Scientist: How does an antibody grip a site where exposed aromatic and aliphatic side chains lie among lysines, arginine and acidic residues? It has to cover the greasy parts while finding partners for the charges. The target is a bacterial protein annotated as DNA polymerase subunit beta, possibly just one domain of it, and the binder is an antibody Fv.

Target: MSRTFRDLSEEEIKKYREALVKREKERKKAVERRFHKAWDLVRKMSKILHEKYHAKEVIVFGSMIDLSCFNEWSDIDIAIVGIPDDLYFKAVAEILSMSEDFDIDIVDVESCSESLKKVIMEKGIRI

Starting Fv: VH: QVQLVQSGAEVKKPGSSVKVSCKASGGSFNFRSVSWVRQAPGQGLEWMGGIVLFFDTTNYAQKFQGRVTITADESSAYMELSSLRSEDTAVYYCATSWSLRITTYFEYWGQGTLVTVSS VL: DIQMTQSPSTLSASVGDRVTITCRASQNGILDVAWYQQKPGKAPNLLIYKNSNLHTGVPSRFSGSGSGTEFTLTISSLQPDDLATYYCQQSNSGNTFGQGTKVEVK

Predicted starting complex, target first:
Amino acid sequence: MSRTFRDLSEEEIKKYREALVKREKERKKAVERRFHKAWDLVRKMSKILHEKYHAKEVIVFGSMIDLSCFNEWSDIDIAIVGIPDDLYFKAVAEILSMSEDFDIDIVDVESCSESLKKVIMEKGIRI
Amino acid sequence: QVQLVQSGAEVKKPGSSVKVSCKASGGSFNFRSVSWVRQAPGQGLEWMGGIVLFFDTTNYAQKFQGRVTITADESSAYMELSSLRSEDTAVYYCATSWSLRITTYFEYWGQGTLVTVSS
Amino acid sequence: DIQMTQSPSTLSASVGDRVTITCRASQNGILDVAWYQQKPGKAPNLLIYKNSNLHTGVPSRFSGSGSGTEFTLTISSLQPDDLATYYCQQSNSGNTFGQGTKVEVK
Repeated sequence: MSRTFRDLSEEEIKKYREALVKREKERKKAVERRFHKAWDLVRKMSKILHEKYHAKEVIVFGSMIDLSCFNEWSDIDIAIVGIPDDLYFKAVAEILSMSEDFDIDIVDVESCSESLKKVIMEKGIRI
Repeated sequence: QVQLVQSGAEVKKPGSSVKVSCKASGGSFNFRSVSWVRQAPGQGLEWMGGIVLFFDTTNYAQKFQGRVTITADESSAYMELSSLRSEDTAVYYCATSWSLRITTYFEYWGQGTLVTVSS
Repeated sequence: DIQMTQSPSTLSASVGDRVTITCRASQNGILDVAWYQQKPGKAPNLLIYKNSNLHTGVPSRFSGSGSGTEFTLTISSLQPDDLATYYCQQSNSGNTFGQGTKVEVK
């Protein structure tokens, strides 16, 4: 099945390297499209969270901030500040229902660890 | 891989303005931050400000607030520094990374543009 | 307004030596530090980002570590090609560079 590198001609080695470069370029384009789709979805989520559920802040963090860390498996990471307690579970349920292609991690900033809160508040993007 | 190509060296008189350009090739400034960093002769690196095109947001170092304007489109970024003084003589670099935050590391750098301010 | 102070300002070492450059922040809680190499007449090049991640194409003899207020760049076995000035950079609040460390190879 697999051929050893020693058995390949220089032309076969060149074609193999060219195929790897092409496949990596196509993967990067797909990751960029997924990144854009994730941001479009998060903007819609933020609008709902602010307007319907009265969130004071919606903060995107994690791999969505830095495309070099974003891949085809990356989650949407959002943090929420200030949703009234009686609305929080309903808000989370609605946001989770909007996802077809992404796992969504939702963090309540007021109840998360101090170390995570520091990362969210200092490195996240408010939307 | 993006390559950043900057405009050529400039000689300016005190009180004037300079606009340095930075062109991306092999990529674009979409999903990137672009910053401007200067280095006076024999000195260290000094961040001036940056822009994230995706959010159309800018941020400037306090030292340059009011004198610097940073703009960009998908292929080019610009830095304009006004009210030039002799201490603004420096090499000006553009730098970029795959970050949507202006406060970030700088993955790729332009070759630098020497701006000399002399009477 | 976070200050980054590098030490030493200059150092001279032999090929093969282990070299450590330290960068200290004026405020606690720094999350991310990057390190750059700048050769004479050239633009800086990224070596390390987010404290310890090696940038693509950077030799494995370079490593970064640290947290809080103190961060280090280590060159495990100095090579002639490592003649340069090295800068640290924080990105928690604004972007601030250290003043640089000039490394000379004997």

Colleague: The structures and the changes in binding all come from computation, with nothing measured at the bench. Numbering runs sequentially along each chain rather than following an antibody scheme. Each variant is compared with the parent, meaning the best design so far.

Scientist: What does heavy F55W do, in CDR-H2?

Colleague: The modelled interface deteriorates sharply. Heavy Phe55 lies against target Trp39 and Ile125, and with tryptophan there the antibody has no reliable placement. The larger double ring may not fit, though there are no new contacts to check that against.

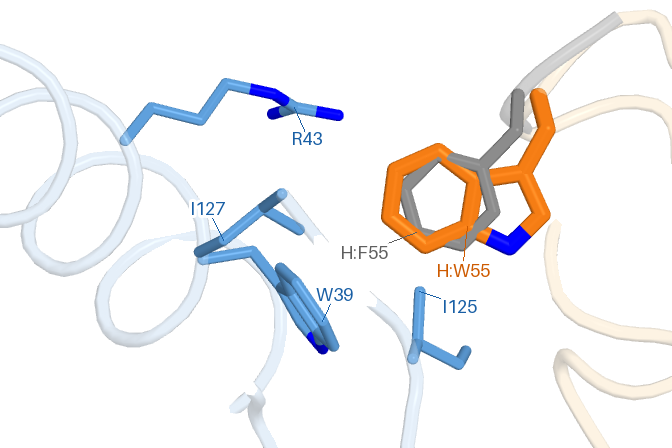
Heavy F55W beside target Trp39, Arg43 and Ile125, with the old side chain gray, the new one orange and target residues blue. Throughout, dashed lines are the polar contacts of just the one model drawn; the text follows the consensus of the predictions, so the two can differ.

Scientist: And heavy L100F, in CDR-H3?

Colleague: That brings a large deterioration in the modelled interface. Heavy Leu100 rests against target Phe35 and Trp39 while its backbone hydrogen-bonds to that of target Ile65. The variant's binding mode is uncertain. Phenylalanine keeps the greasy character, so I suspect its size or flat shape.

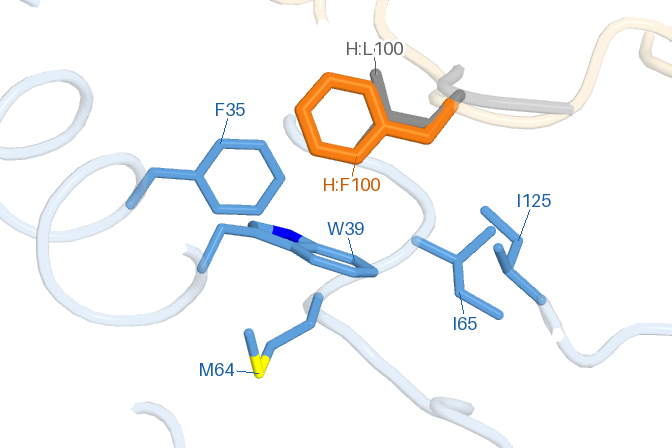
Heavy L100F near target Phe35, Trp39 and Ile65.

Scientist: What about heavy R101L/light D32R, in CDR-H3 and CDR-L1?

Colleague: The modelled interface deteriorates greatly, leaving no dependable arrangement. In the parent, heavy Arg101 lies along target Ile65, Lys123 and Ile125 and hydrogen-bonds to the backbone of target Glu122 and Lys123. Light Asp32 forms a salt bridge with that lysine. Leucine cannot supply those side-chain hydrogen bonds, and arginine at light 32 reverses the charge, so either swap could be responsible.

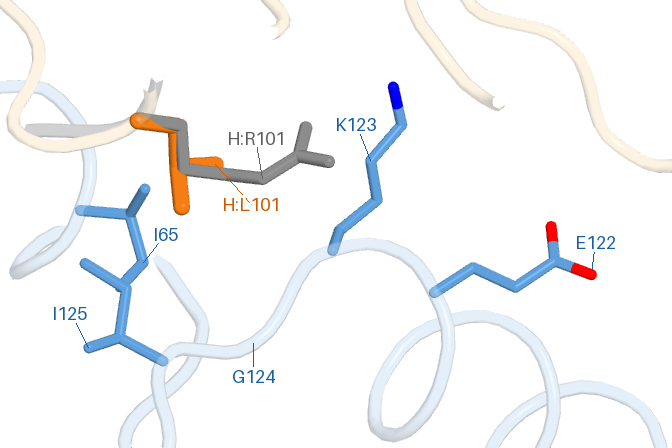
Heavy R101L, with the variant overlaid on the parent's pose, near target Ile65, Glu122, Lys123 and Ile125.

Scientist: How does heavy S99N/Y105R fare, with both swaps in CDR-H3?

Colleague: Here the modelled interface deteriorates. Heavy Asn99 sits against target Ile65 and Asp66, which serine only grazed. Heavy Tyr105 hydrogen-bonded to target Asp66 and Ser68; arginine keeps the serine bond and forms a salt bridge with the aspartate. But heavy Glu107 now lies near that aspartate, and light Leu31 loses target Lys118, Val119 and Glu122 as light Ile30 moves in. The local gains may come at the cost of the wider fit.

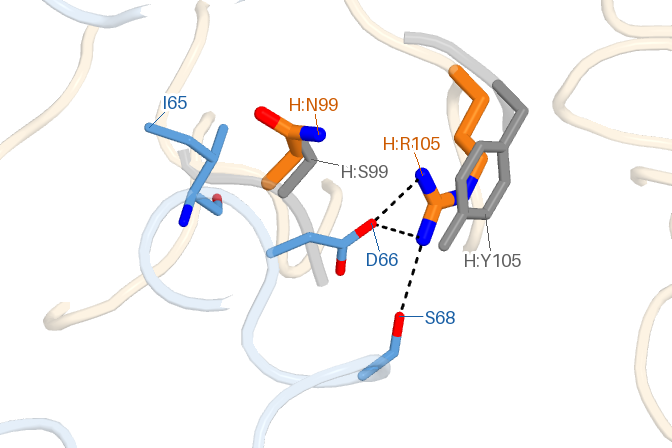
Heavy S99N/Y105R near target Ile65, Asp66 and Ser68.

Scientist: What happens with light L31H, in CDR-L1?

Colleague: A steep deterioration of the modelled interface follows, and the docking becomes uncertain. Light Leu31 nestles among target Lys118, Val119, Glu122 and Lys123. Although that sounds like a polar patch, lysine and glutamate have hydrocarbon stems, which leucine probably covers better than a polar ring can.

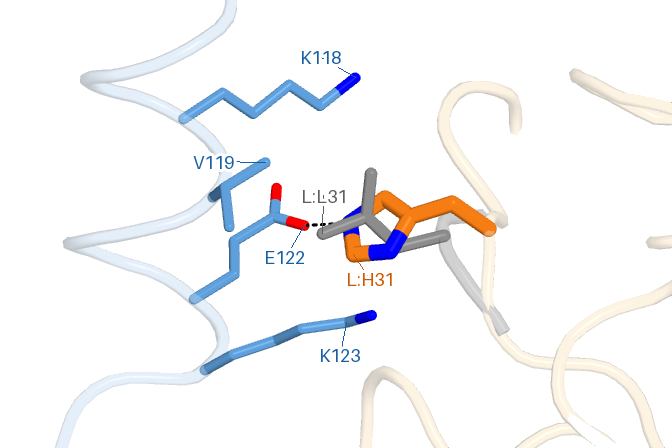
Light L31H among target Lys118, Val119, Glu122 and Lys123.

Scientist: And heavy L100K?

Colleague: The modelled interface deteriorates severely, with no trustworthy placement. Lysine can sit against aromatic rings, but replacing leucine beside target Phe35 and Trp39 gives up a compact branched shape and may bury an unpaired charge.

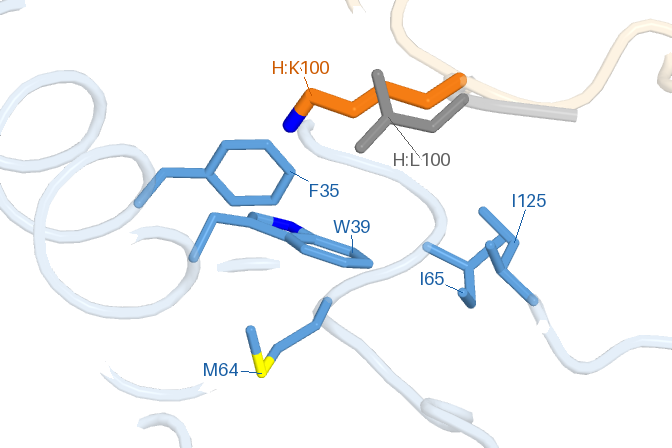
Heavy L100K, with the variant overlaid on the parent's pose, near target Phe35, Trp39 and Ile65.

Scientist: What comes of heavy F54D/light L31S, in CDR-H2 and CDR-L1?

Colleague: They make the modelled interface deteriorate heavily. Heavy Phe54 lay against target Trp39 and Arg43. Aspartate might in principle pair with that arginine, but no settled complex emerges. Serine, meanwhile, is too small to replace light Leu31's cover around target Val119. Both swaps remove hydrophobic surface, and their effects cannot be separated.

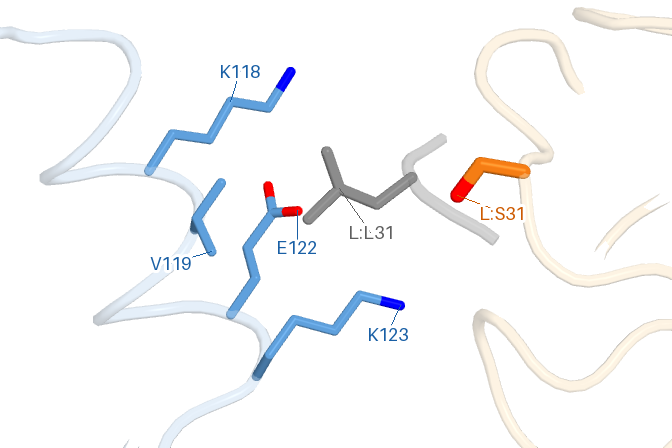
Light L31S near target Lys118, Val119, Glu122 and Lys123.

Scientist: What about heavy F55L?

Colleague: The modelled interface improves, and this variant becomes the parent. Leucine keeps the contacts with target Trp39 and Ile125. Next door, heavy Phe54 gains contact with target His36, and its backbone hydrogen-bonds to target Arg43. A smaller hydrophobic side chain may let the loop settle more comfortably, which would also fit the tryptophan result.

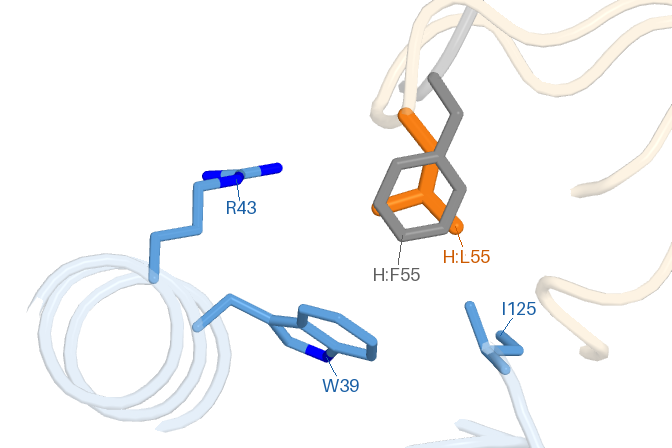
Heavy F55L beside target Trp39, Arg43 and Ile125.

Scientist: How about light L31I/N92R, in CDR-L1 and CDR-L3?

Colleague: With that pair, the modelled interface deteriorates markedly. Light Arg92 turns asparagine's hydrogen bond with target Glu122 into a salt bridge. However, light Ile31 makes no consistent contact where leucine met target Lys118, Glu122 and Lys123. The bond from light Gly29's backbone to target Lys118 also goes, as does heavy Phe54's contact with target His36. Isoleucine branches closer to the backbone and may reach less well, but neither swap is tested alone.

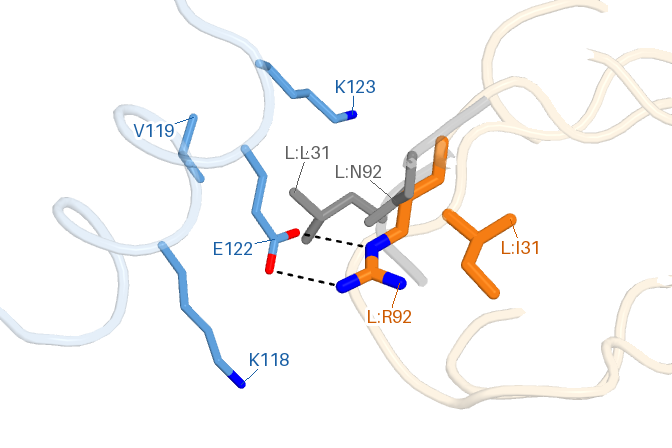
Light L31I/N92R near target Lys118, Val119, Glu122 and Lys123.

Scientist: What does heavy W98Y do, in CDR-H3?

Colleague: It makes the modelled interface deteriorate. Like tryptophan, tyrosine touches target Leu67 and Ser68, and it adds a hydrogen bond to target Glu32. But the backbone bond to target Leu67 disappears, heavy Tyr105 loses its bond to target Asp66, and light Asp32 lies less snugly against target Lys123. The new bond apparently fails to make up for these losses.

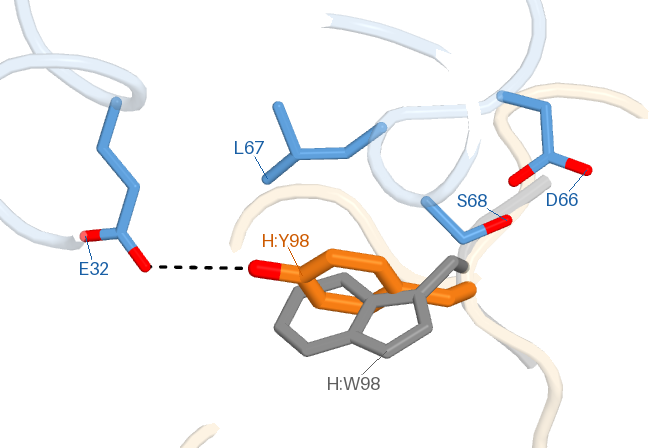
Heavy W98Y near target Glu32, Asp66, Leu67 and Ser68.

Scientist: And heavy L100I?

Colleague: The modelled interface deteriorates by a wide margin. Isoleucine keeps target Phe35, Trp39 and the backbone bond to target Ile65, and even adds close contact with target Ile65 and Ile125. Light Gly29 loses its bond to target Lys118, but the contacts do not really explain so large a drop.

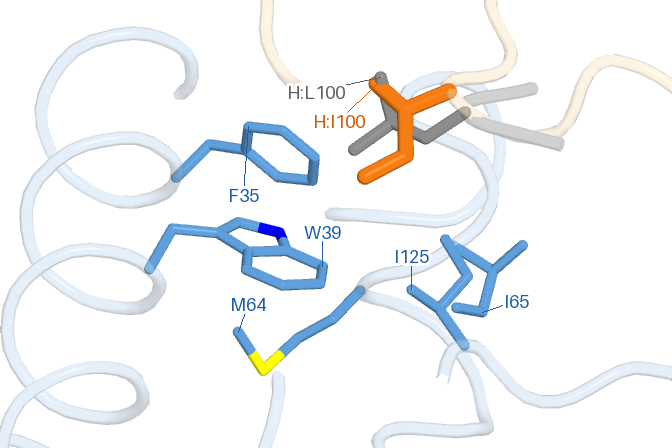
Heavy L100I among target Phe35, Trp39, Ile65 and Ile125.

Scientist: What happens with heavy W98S/light D32E?

Colleague: The modelled interface improves greatly, and both swaps join heavy F55L in the parent. Heavy Ser98 gives up tryptophan's surface contact with target Leu67 and Ser68, but keeps the backbone bond to Leu67 and hydrogen-bonds to target Asp66 and Ser68. Heavy Ser99 now rests against target Asp66, while heavy Phe31 loses target Leu67. Light Glu32 preserves both the close contact and the salt bridge with target Lys123.

Scientist: Which swap deserves the credit?

Colleague: Neither is isolated. A small hydroxyl side chain plausibly suits this polar stretch of the target, but glutamate's extra reach could also help.

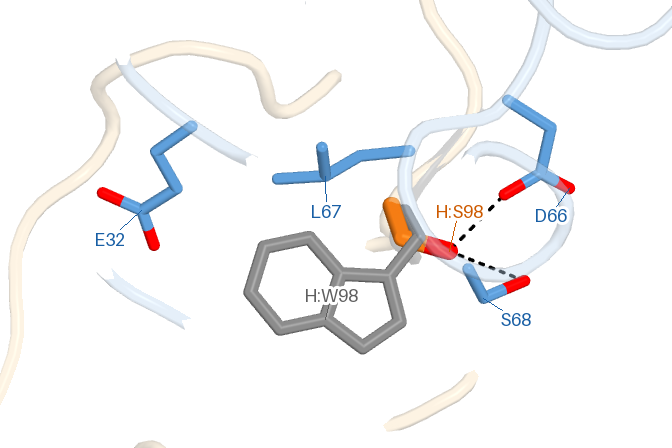
Heavy W98S near target Asp66, Leu67 and Ser68.

Scientist: How does heavy S98R/light E32W fare?

Colleague: The result is a major deterioration of the modelled interface. Heavy Arg98 keeps the backbone bond to target Leu67 and touches target Ser68, but serine's hydrogen bonds to target Asp66 and Ser68 are gone. Light Trp32 lies against target Lys123 with no salt bridge. Light Ile30 takes over target Lys118 and Val119 from light Leu31, and light Gly29 loses its bond. Both swaps trade polar pairings for bulk, which is a likely cost.

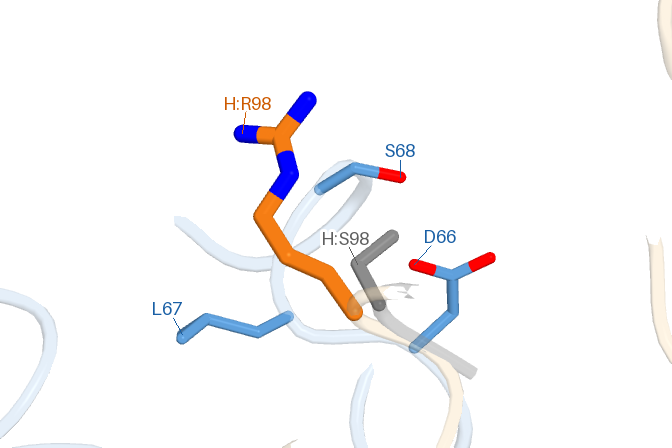
Heavy S98R near target Asp66, Leu67 and Ser68.

Scientist: What about heavy F54T/Y105R?

Colleague: The modelled interface deteriorates drastically, and the antibody's position is unresolved. Threonine has no ring to spread over target His36 and Trp39, while arginine replaces the tyrosine that bonded to target Asp66 and Ser68. Each position has now been changed in two unfavorable variants, though always alongside another swap.

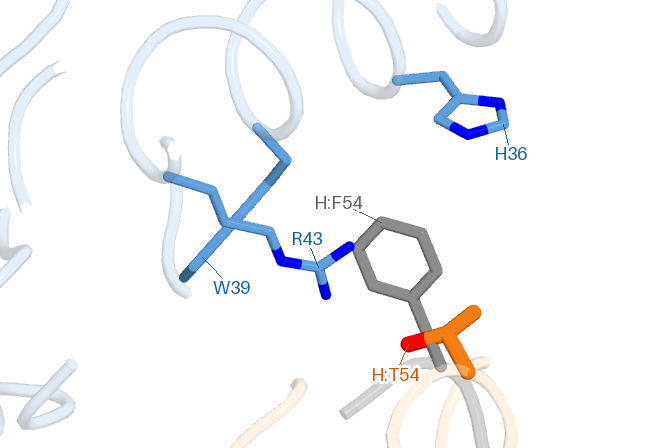
Heavy F54T, with the variant overlaid on the parent's pose, near target His36, Trp39 and Arg43.

Scientist: And heavy L100F/light G29F, in CDR-H3 and CDR-L1?

Colleague: Together they cause the modelled interface to deteriorate strongly. Heavy Phe100 retains leucine's contacts with target Phe35, Trp39 and Ile65. Light Phe29 only brushes target Glu122, in place of glycine's backbone bond to target Lys118, and light Leu31 loses target Lys118, Val119 and Lys123 as light Ile30 moves in. CDR-L1 may need glycine's flexibility, but heavy L100F was already costly by itself in an earlier parent.

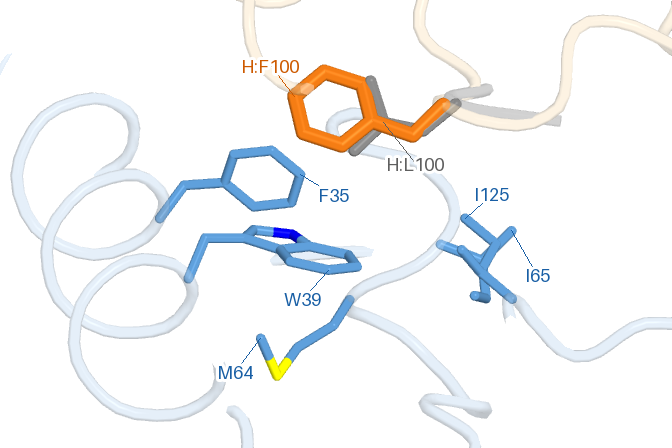
Heavy L100F near target Phe35, Trp39 and Ile65.

Scientist: What does heavy L100Y give?

Colleague: The modelled interface deteriorates sharply, without a convincing binding mode. Tyrosine brings a ring and a hydroxyl to leucine's place beside target Phe35 and Trp39. Since phenylalanine, lysine and isoleucine also fare poorly, I infer that leucine's particular shape matters beyond its hydrophobicity.

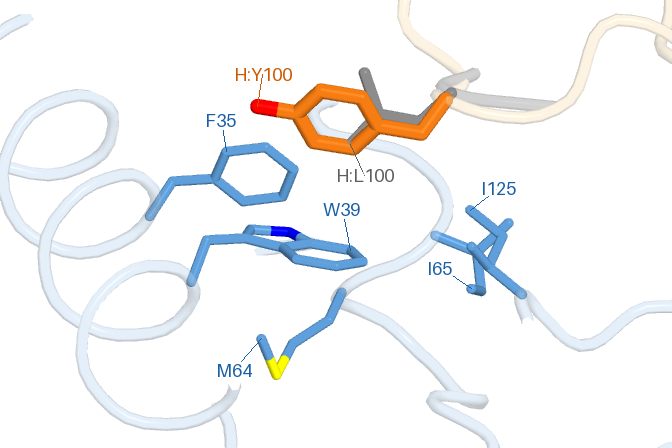
Heavy L100Y, with the variant overlaid on the parent's pose, near target Phe35, Trp39 and Ile65.

Scientist: Which design comes out best overall?

Colleague: The one carrying heavy F55L/W98S/light D32E. Its modelled interface improves greatly on the starting one and is predicted with confidence, although real binding remains unknown.

Final Fv: VH: QVQLVQSGAEVKKPGSSVKVSCKASGGSFNFRSVSWVRQAPGQGLEWMGGIVLFLDTTNYAQKFQGRVTITADESSAYMELSSLRSEDTAVYYCATSSSLRITTYFEYWGQGTLVTVSS VL: DIQMTQSPSTLSASVGDRVTITCRASQNGILEVAWYQQKPGKAPNLLIYKNSNLHTGVPSRFSGSGSGTEFTLTISSLQPDDLATYYCQQSNSGNTFGQGTKVEVK

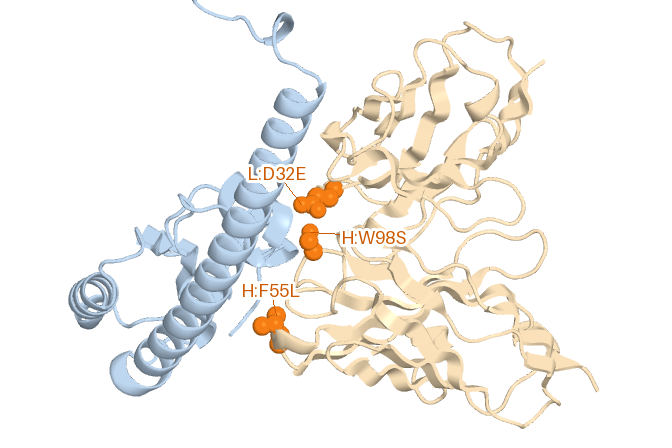
The final complex, with the target pale blue, the binder pale orange and side chains that differ from the start shown as orange spheres.

Scientist: So what does this target want from a binder?

Colleague: Over target Phe35, His36, Trp39 and Ile125, the predictions favor well-fitted hydrophobic cover: leucine at heavy 55 and 100, with phenylalanine retained at heavy 31 and 54. Along target Ile65 to Ser68, they favor backbone hydrogen bonds from CDR-H3, hydroxyls at heavy 98 and 105, and light Lys50 paired with target Asp66.

Around target Lys118 to Lys123, the favored design has leucine at light 31, glutamate at light 32 for the salt bridge, and hydrogen bonds from heavy Arg101 and light Gly29, Ser91 and Asn92. Several of these preferences rest on paired swaps or on residues never varied, so they are less certain than the leucines.

The predictions argue against extra bulk at heavy 55, any of the tested replacements for heavy Leu100 or light Leu31, and giving up the acid at light 32. They also warn against choosing a swap for one new salt bridge or hydrogen bond when established contacts elsewhere are lost.